Mutating a minibinder against a pyridoxamine 5'-phosphate oxidase domain protein

The target is a pyridoxamine 5'-phosphate oxidase N-terminal domain-containing protein from an unclassified Candidatus Cloacimonadota organism.

Target sequence: MILCKKAKRGTPMKETILALLRKIQPVTLATCERDQPRLRPMTLIVKDQRFYFATGSTDSKSTQLATNPRAEFCLNITTEANSGYLRGSGEMKRVTDQSIRKEIADWAEFIYQFWADSTDPDYCLYELELRQTRYIAPGEMKETISEW

Its site combines strand residues I24, P26, P41, M42 and T43, helical residues F110, Q113 and F114, and loop residues R22, K23 and E109.

The 75-residue binder starts as: QDYHEVVRVGGVKVEVMLFPAGNKKYYAFALVERGDRQDLRFIPKDEFKDLKTPEEKAKKAREIALAAAKKKFGQ

Here is the predicted structure of the unmutated complex.
Amino acid sequence: MILCKKAKRGTPMKETILALLRKIQPVTLATCERDQPRLRPMTLIVKDQRFYFATGSTDSKSTQLATNPRAEFCLNITTEANSGYLRGSGEMKRVTDQSIRKEIADWAEFIYQFWADSTDPDYCLYELELRQTRYIAPGEMKETISEW
Amino acid sequence: QDYHEVVRVGGVKVEVMLFPAGNKKYYAFALVERGDRQDLRFIPKDEFKDLKTPEEKAKKAREIALAAAKKKFGQ
């Protein structure tokens, strides 16, 4: 009898997707202003298989996320000869726990270029509760959809 | 008009994105990667005064970011 009490719950594709991600990387982030899609560059922060974005409290995307938490990022994946992408969608949740806000600011470091310390009330941290990814590996045409 | 480039300089990857209309304080970010090390720097608009083309601005951003990463990485 083989016991798998600590067995990993991820799939090989989820492991592949997580391996594409660094602690920080630029992505395009989509949010909703009512029924209007809005896009802008953002820095995706990844720690312990969790996904975060930092922004200012008066930023338009903060207002948009307050009314509709659905979001999607797109990471361009480029090799010398080919291109692909990783899209990740889900719901954004405001992180209010100060220990987590500090942990992520210390982890990503670029946050301190915008806010002097992690207690700044203008520092807004969102966690993307990832629900689905859509992945095209460089040079491939088929999109692989994974549920999270 | 936004501008985006990825170049490799001496075994270091540099990704630069310019924000000519989209950010009040910063005109660019630059992400430098060497192996598992990363340094992301948002670069103030004042560093780009007197520069006219996206190419000139990207070169400046790249130079600032590489200098900062060299100090941080110890090389």

Every structure and effect described here comes from a prediction, not a measurement. Each step mutates the binder and is compared with the baseline, the best design so far.

Q: Loop residue Y26 rests on target F114 and hydrogen-bonds to the Q113 backbone. On the strands, F29 sits against target P26 and R41 grazes Q113. What do Y26V, F29W and R41Q do?

A: Computed binding holds about level, so the baseline stays. V26 loses the hydrogen bond and hardly reaches F114, while W29 covers target Q25 and P26 and hydrogen-bonds to T43. Gain and loss may cancel.

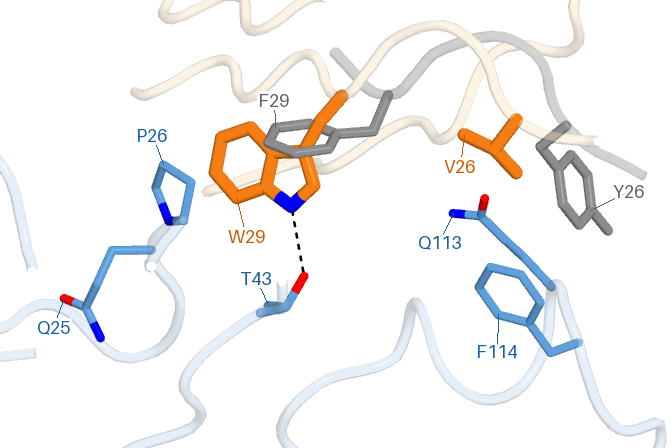
F29W and Y26V by target Q25, P26, T43, Q113 and F114, with old side chains gray, new ones orange and target residues blue. Throughout, dashed lines are the polar contacts of just the one model drawn; some don't hold up in repeat predictions, and the text doesn't count them.

Q: Loop residue F19 leans on target P41, strand residue L31 on I24, and Y26 on F114. How do F19Y, Y26F and L31Q fare?

A: Predicted affinity decreases. Y19 and F26 keep their packing, but F26 has no hydroxyl to bond with target Q113, and polar Q31 only skims I24. Either loss could contribute.

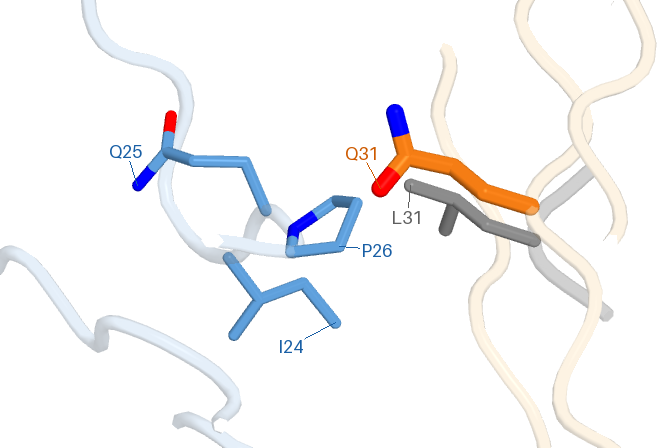
L31Q beside target I24, Q25 and P26.

Q: In strand 4, F42 lies against target F110 and F114 and makes a backbone hydrogen bond to Q113. Nearby, R41 brushes Q113 and L31 meets I24. What follows from L31V, R41Y and F42M?

A: Computed binding goes down sharply, and no reliable pose emerges. Valine shortens a hydrophobic contact, and methionine may replace a flat ring poorly between two phenylalanines.

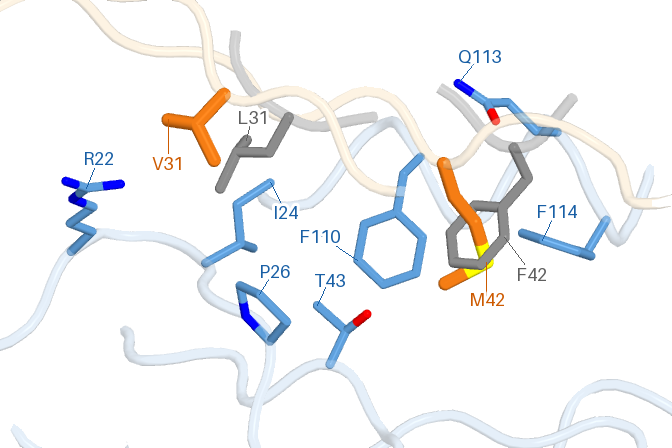
F42M and L31V near target I24, F110 and F114.

Q: Strand residue M17 contacts target P41. L40 packs against I24 and F110, and like F42 makes a backbone hydrogen bond to Q113. What about M17Q, L40I and F42M?

A: The variant comes out far behind in the prediction, with its placement uncertain. Three hydrophobic contacts change in polarity or shape together, so none can be singled out.

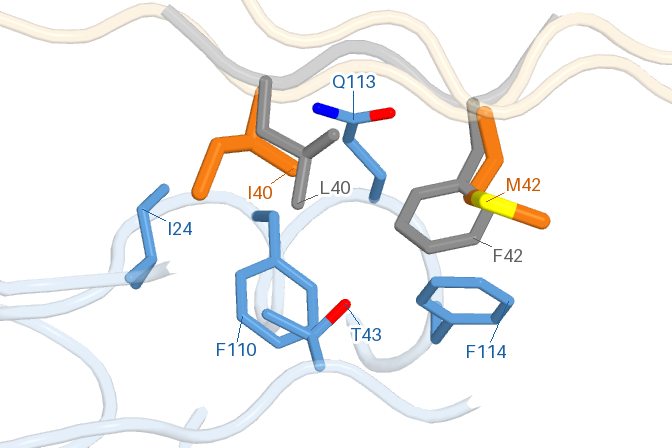
F42M and L40I, overlaid on the baseline pose, near target I24, F110 and F114.

Q: Strand residues V9 and V12 have no lasting target contact, and loop residue D36 just reaches target R22. Do V9I, V12Y and D36E matter?

A: They are expected to hurt badly, and the binder finds no dependable position. The contacts do not explain this.

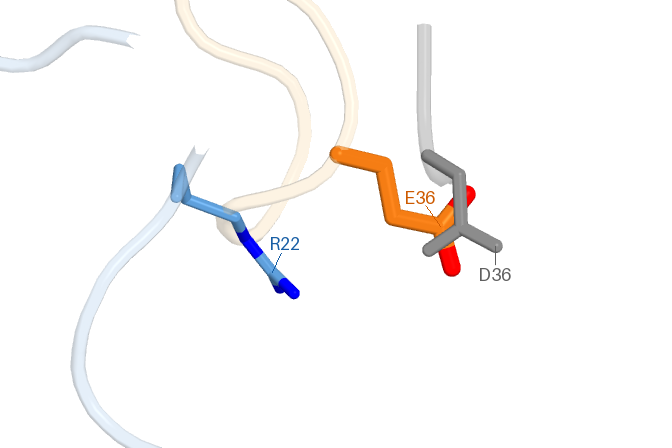
D36E, overlaid on the baseline pose, beside target R22.

Q: Q38, in strand 4, packs against target I24 and hydrogen-bonds to its backbone. M17 touches P41, and Y26 touches Q113 and F114. Where do M17K, Y26V and Q38D lead?

A: Predicted affinity decreases steeply, leaving the pose unresolved. Y26V was tolerated in the first step, so suspicion falls on the new charges at hydrophobic contacts. Aspartate also lacks glutamine's hydrogen-bond donor.

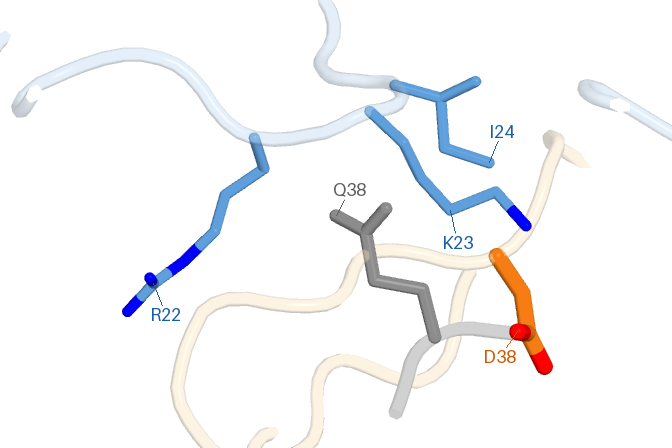
Q38D, overlaid on the baseline pose, near target R22, K23 and I24.

Q: With Q38 on target I24, R41 grazing Q113 and F42 on F110 and F114, how does strand 4 take Q38W, R41S and F42I?

A: It underperforms greatly in silico, with no trustworthy pose. Tryptophan may crowd target I24, and isoleucine may cover the aromatic pair poorly.

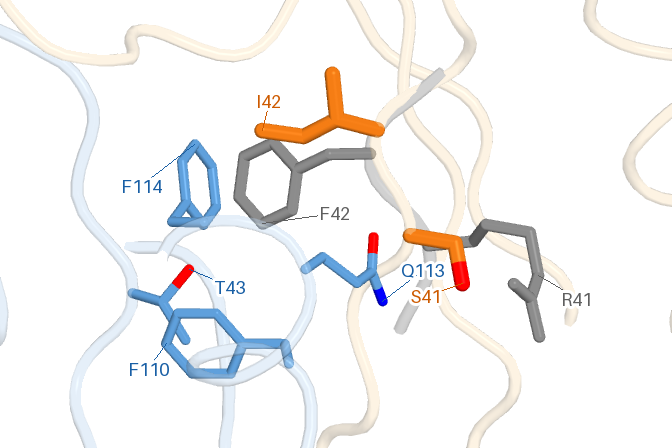
F42I and R41S, overlaid on the baseline pose, near target F110, Q113 and F114.

Q: Loop residue N23 has no steady target contact, F29 lies on target P26, and D36 brushes R22. What do N23S, F29R and D36E bring?

A: Computed binding goes up sharply, and all three enter the baseline. R29 still packs against target P26 and adds a hydrogen bond to the M42 backbone, while E36 makes a backbone hydrogen bond to R22. Binder L31 gains contact with P26 and Q38 with R22, though E15 slips off P26. Arginine's long stem and polar tip plausibly suit this spot, but no mutation is isolated, and D36E also appeared in a variant that fared poorly.

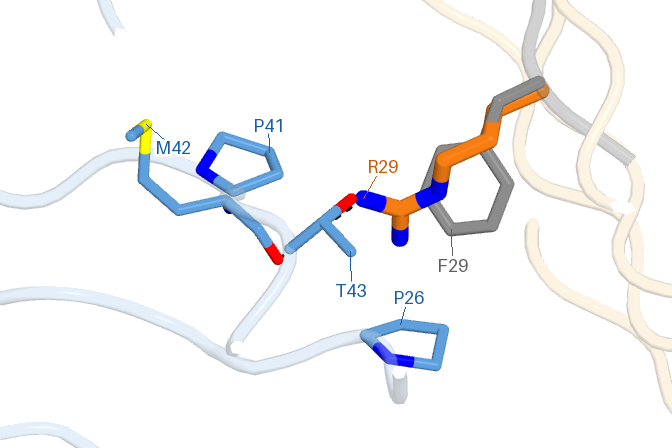
F29R among target P26, P41, M42 and T43.

Q: R29 now engages target P26 and M42, E36 bonds to R22, and F42 spans F110 and F114. What happens with R29Y, E36D and F42I?

A: The design comes out well behind in the prediction. Y29 keeps target P26 but loses the M42 bond, D36 lets go of R22, and I42 retains only F114. Binder Y26 and G35 lose hydrogen bonds too, suggesting a broadly loosened interface.

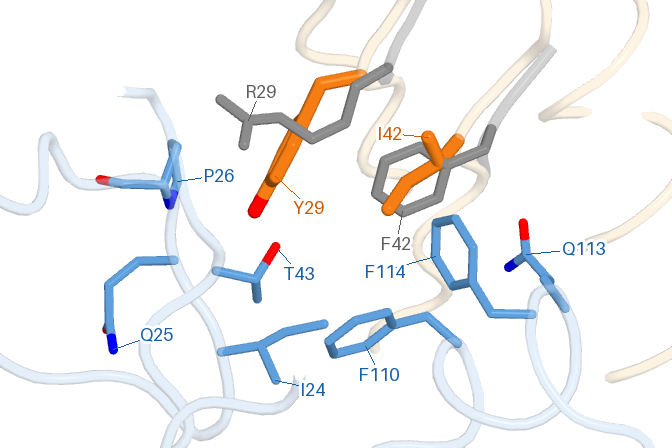
R29Y and F42I near target P26, F110 and F114.

Q: E33, in strand 3, forms a salt bridge with target R22. L40 fits against I24, T43 and F110, with F42 on F110 and F114. How do E33A, L40F and F42L compare?

A: Predicted affinity decreases greatly, and the pose is uncertain. Alanine cannot form the salt bridge, and exchanging leucine and phenylalanine probably puts bulk in the wrong place.

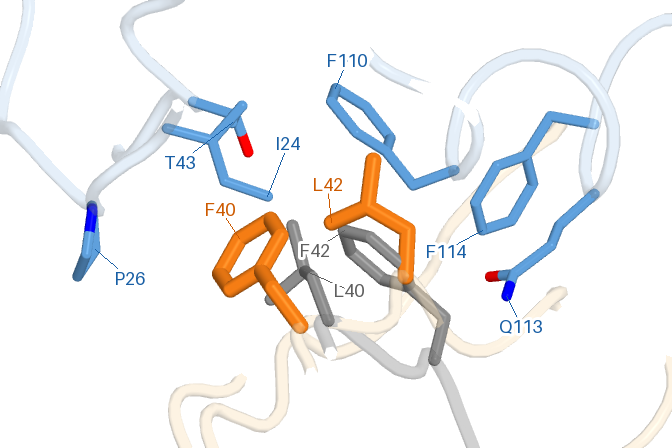
L40F and F42L near target I24, T43, F110 and F114.

Q: R29 bonds to target M42, E36 to R22, and F42 rests on the aromatic pair. What is the effect of R29W, E36R and F42H?

A: The set is expected to hurt severely, and no firm pose results. R36 may repel target R22, while histidine offers the phenylalanines a smaller, more polar ring.

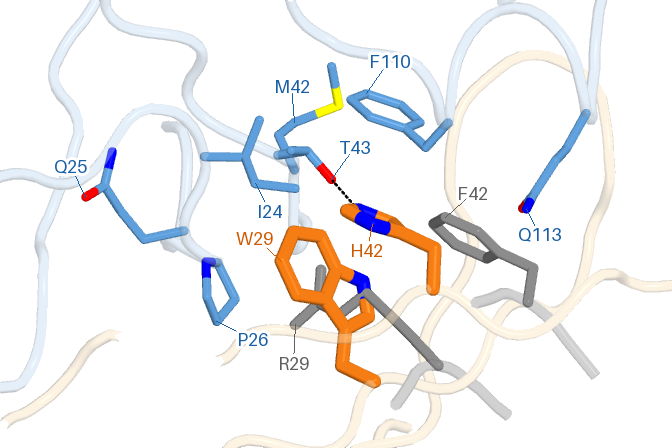
R29W and F42H near target P26, M42 and F110.

Q: On the strands, E15 skims target P26, E33 pairs with R22, and R37 grazes R22. What do E15K, E33R and R37K change?

A: Computed binding goes far down, without a settled pose. Turning the salt bridge into a meeting of two arginines is a likely cause.

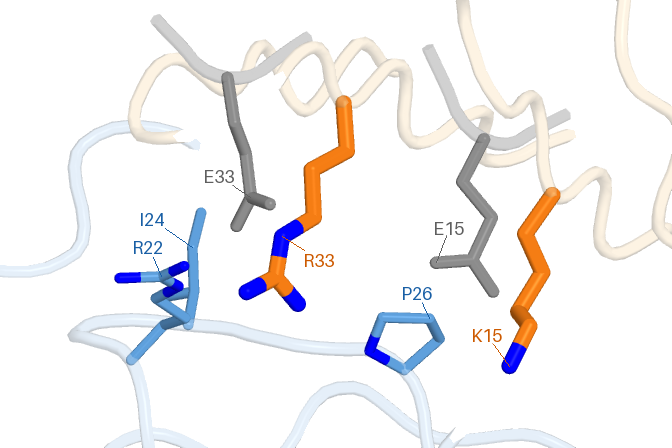
E33R and E15K near target R22, I24 and P26.

Q: L31 covers target I24 and P26, E33 pairs with R22, and R41 brushes Q113. How do L31I, E33D and R41S turn out?

A: They underperform heavily in silico, and placement is unreliable. Aspartate keeps the charge but may fall short of target R22, and isoleucine's earlier branch may fit less well.

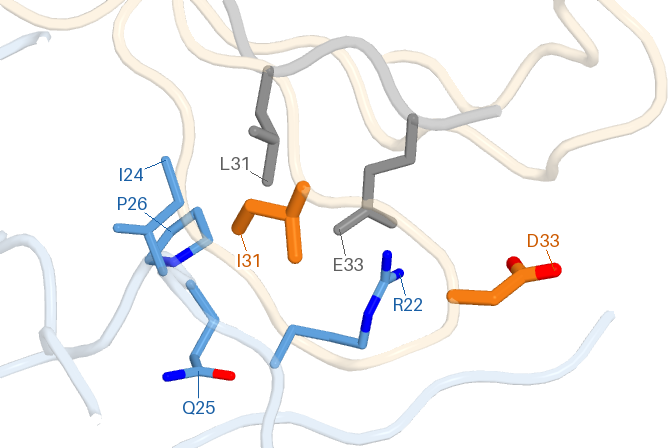
L31I and E33D, overlaid on the baseline pose, near target R22, I24 and P26.

Q: E15 lies lightly on target P26, E33 holds R22, and L40 meets I24, T43 and F110. What comes of E15R, E33D and L40V?

A: Predicted affinity decreases sharply, with no convincing pose. The shorter side chains at 33 and 40 may no longer reach their partners.

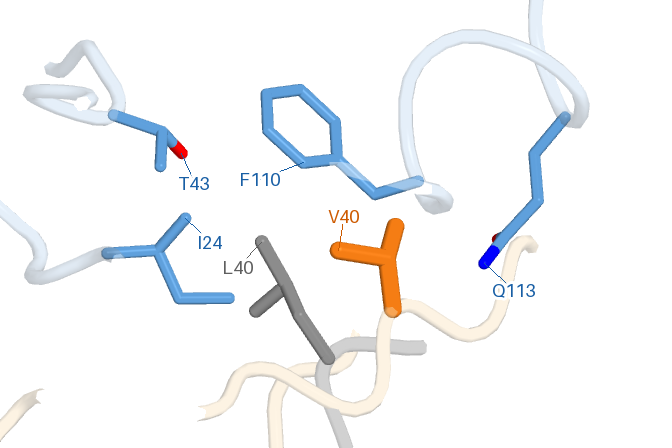
L40V, overlaid on the baseline pose, near target I24, T43, F110 and Q113.

Q: R37 only grazes target R22, while D39 in strand 4 and G74 in the helix make no steady contact. What do R37K, D39Y and G74N do?

A: The variant comes out ahead in the prediction and becomes the baseline. K37 still grazes target R22, Y39 and N74 make no steady contact, and binder F42 now also packs against Q113. The effect may be indirect, as the mutated residues' contacts do not explain it.

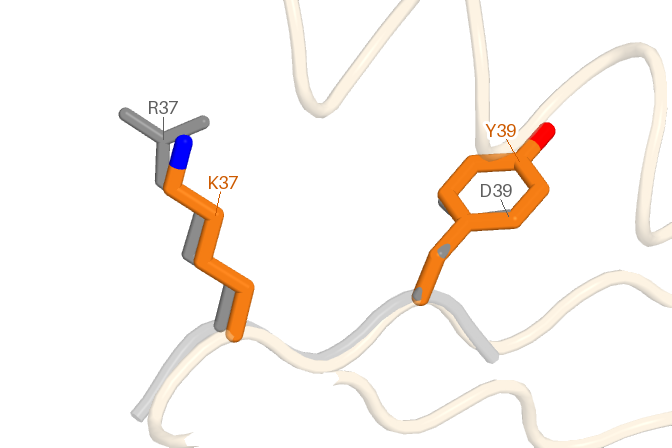
R37K and D39Y, with no target residue close enough to be drawn.

Q: E15 skims target P26, loop residue K25 skims Q113, and E36 bonds through the backbone to R22. What about E15L, K25S and E36V?

A: Computed binding goes down steeply, and the pose is unclear. Valine might reshape the loop facing target R22 or cost a favorable charge, but the cause is uncertain.

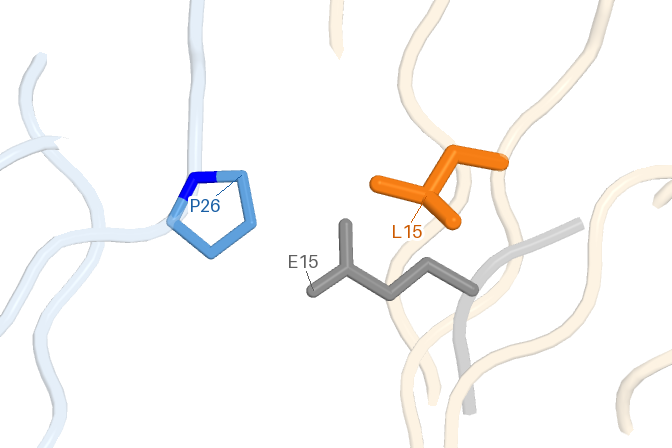
E15L, overlaid on the baseline pose, beside target P26.

The best design carries N23S, F29R, D36E, R37K, D39Y and G74N. It far outperforms the start in silico, and its interface is predicted with confidence.

Final sequence: QDYHEVVRVGGVKVEVMLFPAGSKKYYARALVERGEKQYLRFIPKDEFKDLKTPEEKAKKAREIALAAAKKKFNQ

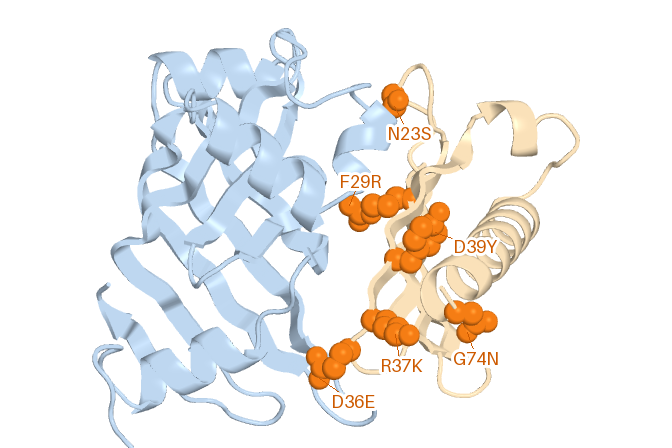
The final complex, with the target pale blue, the binder pale orange and side chains that differ from the start as orange spheres.

The predictions favor a hydrophobic center: binder F42 on target F110 and F114, L40 on I24, T43 and F110, and L31 on I24 and P26. Backbone hydrogen bonds from 40 and 42 to target Q113 secure it. Around it, binder M17 covers target P41, Y26 engages Q113 and F114, and Q38 bonds to the I24 backbone.

At the edges, the predictions favor complementary charges, with binder E33 facing target R22 and K72 facing E109, plus the G35 and E36 loop hydrogen-bonding to R22. Arginine at binder position 29 arrives with the largest gain, although its contacts are not among the final design's main ones.

They disfavor replacing binder F42, reshaping L31 or L40, shortening or reversing the charge of E33, and putting charges at 17 or 38. Since mutations always come in groups, these are patterns across variants, not isolated effects.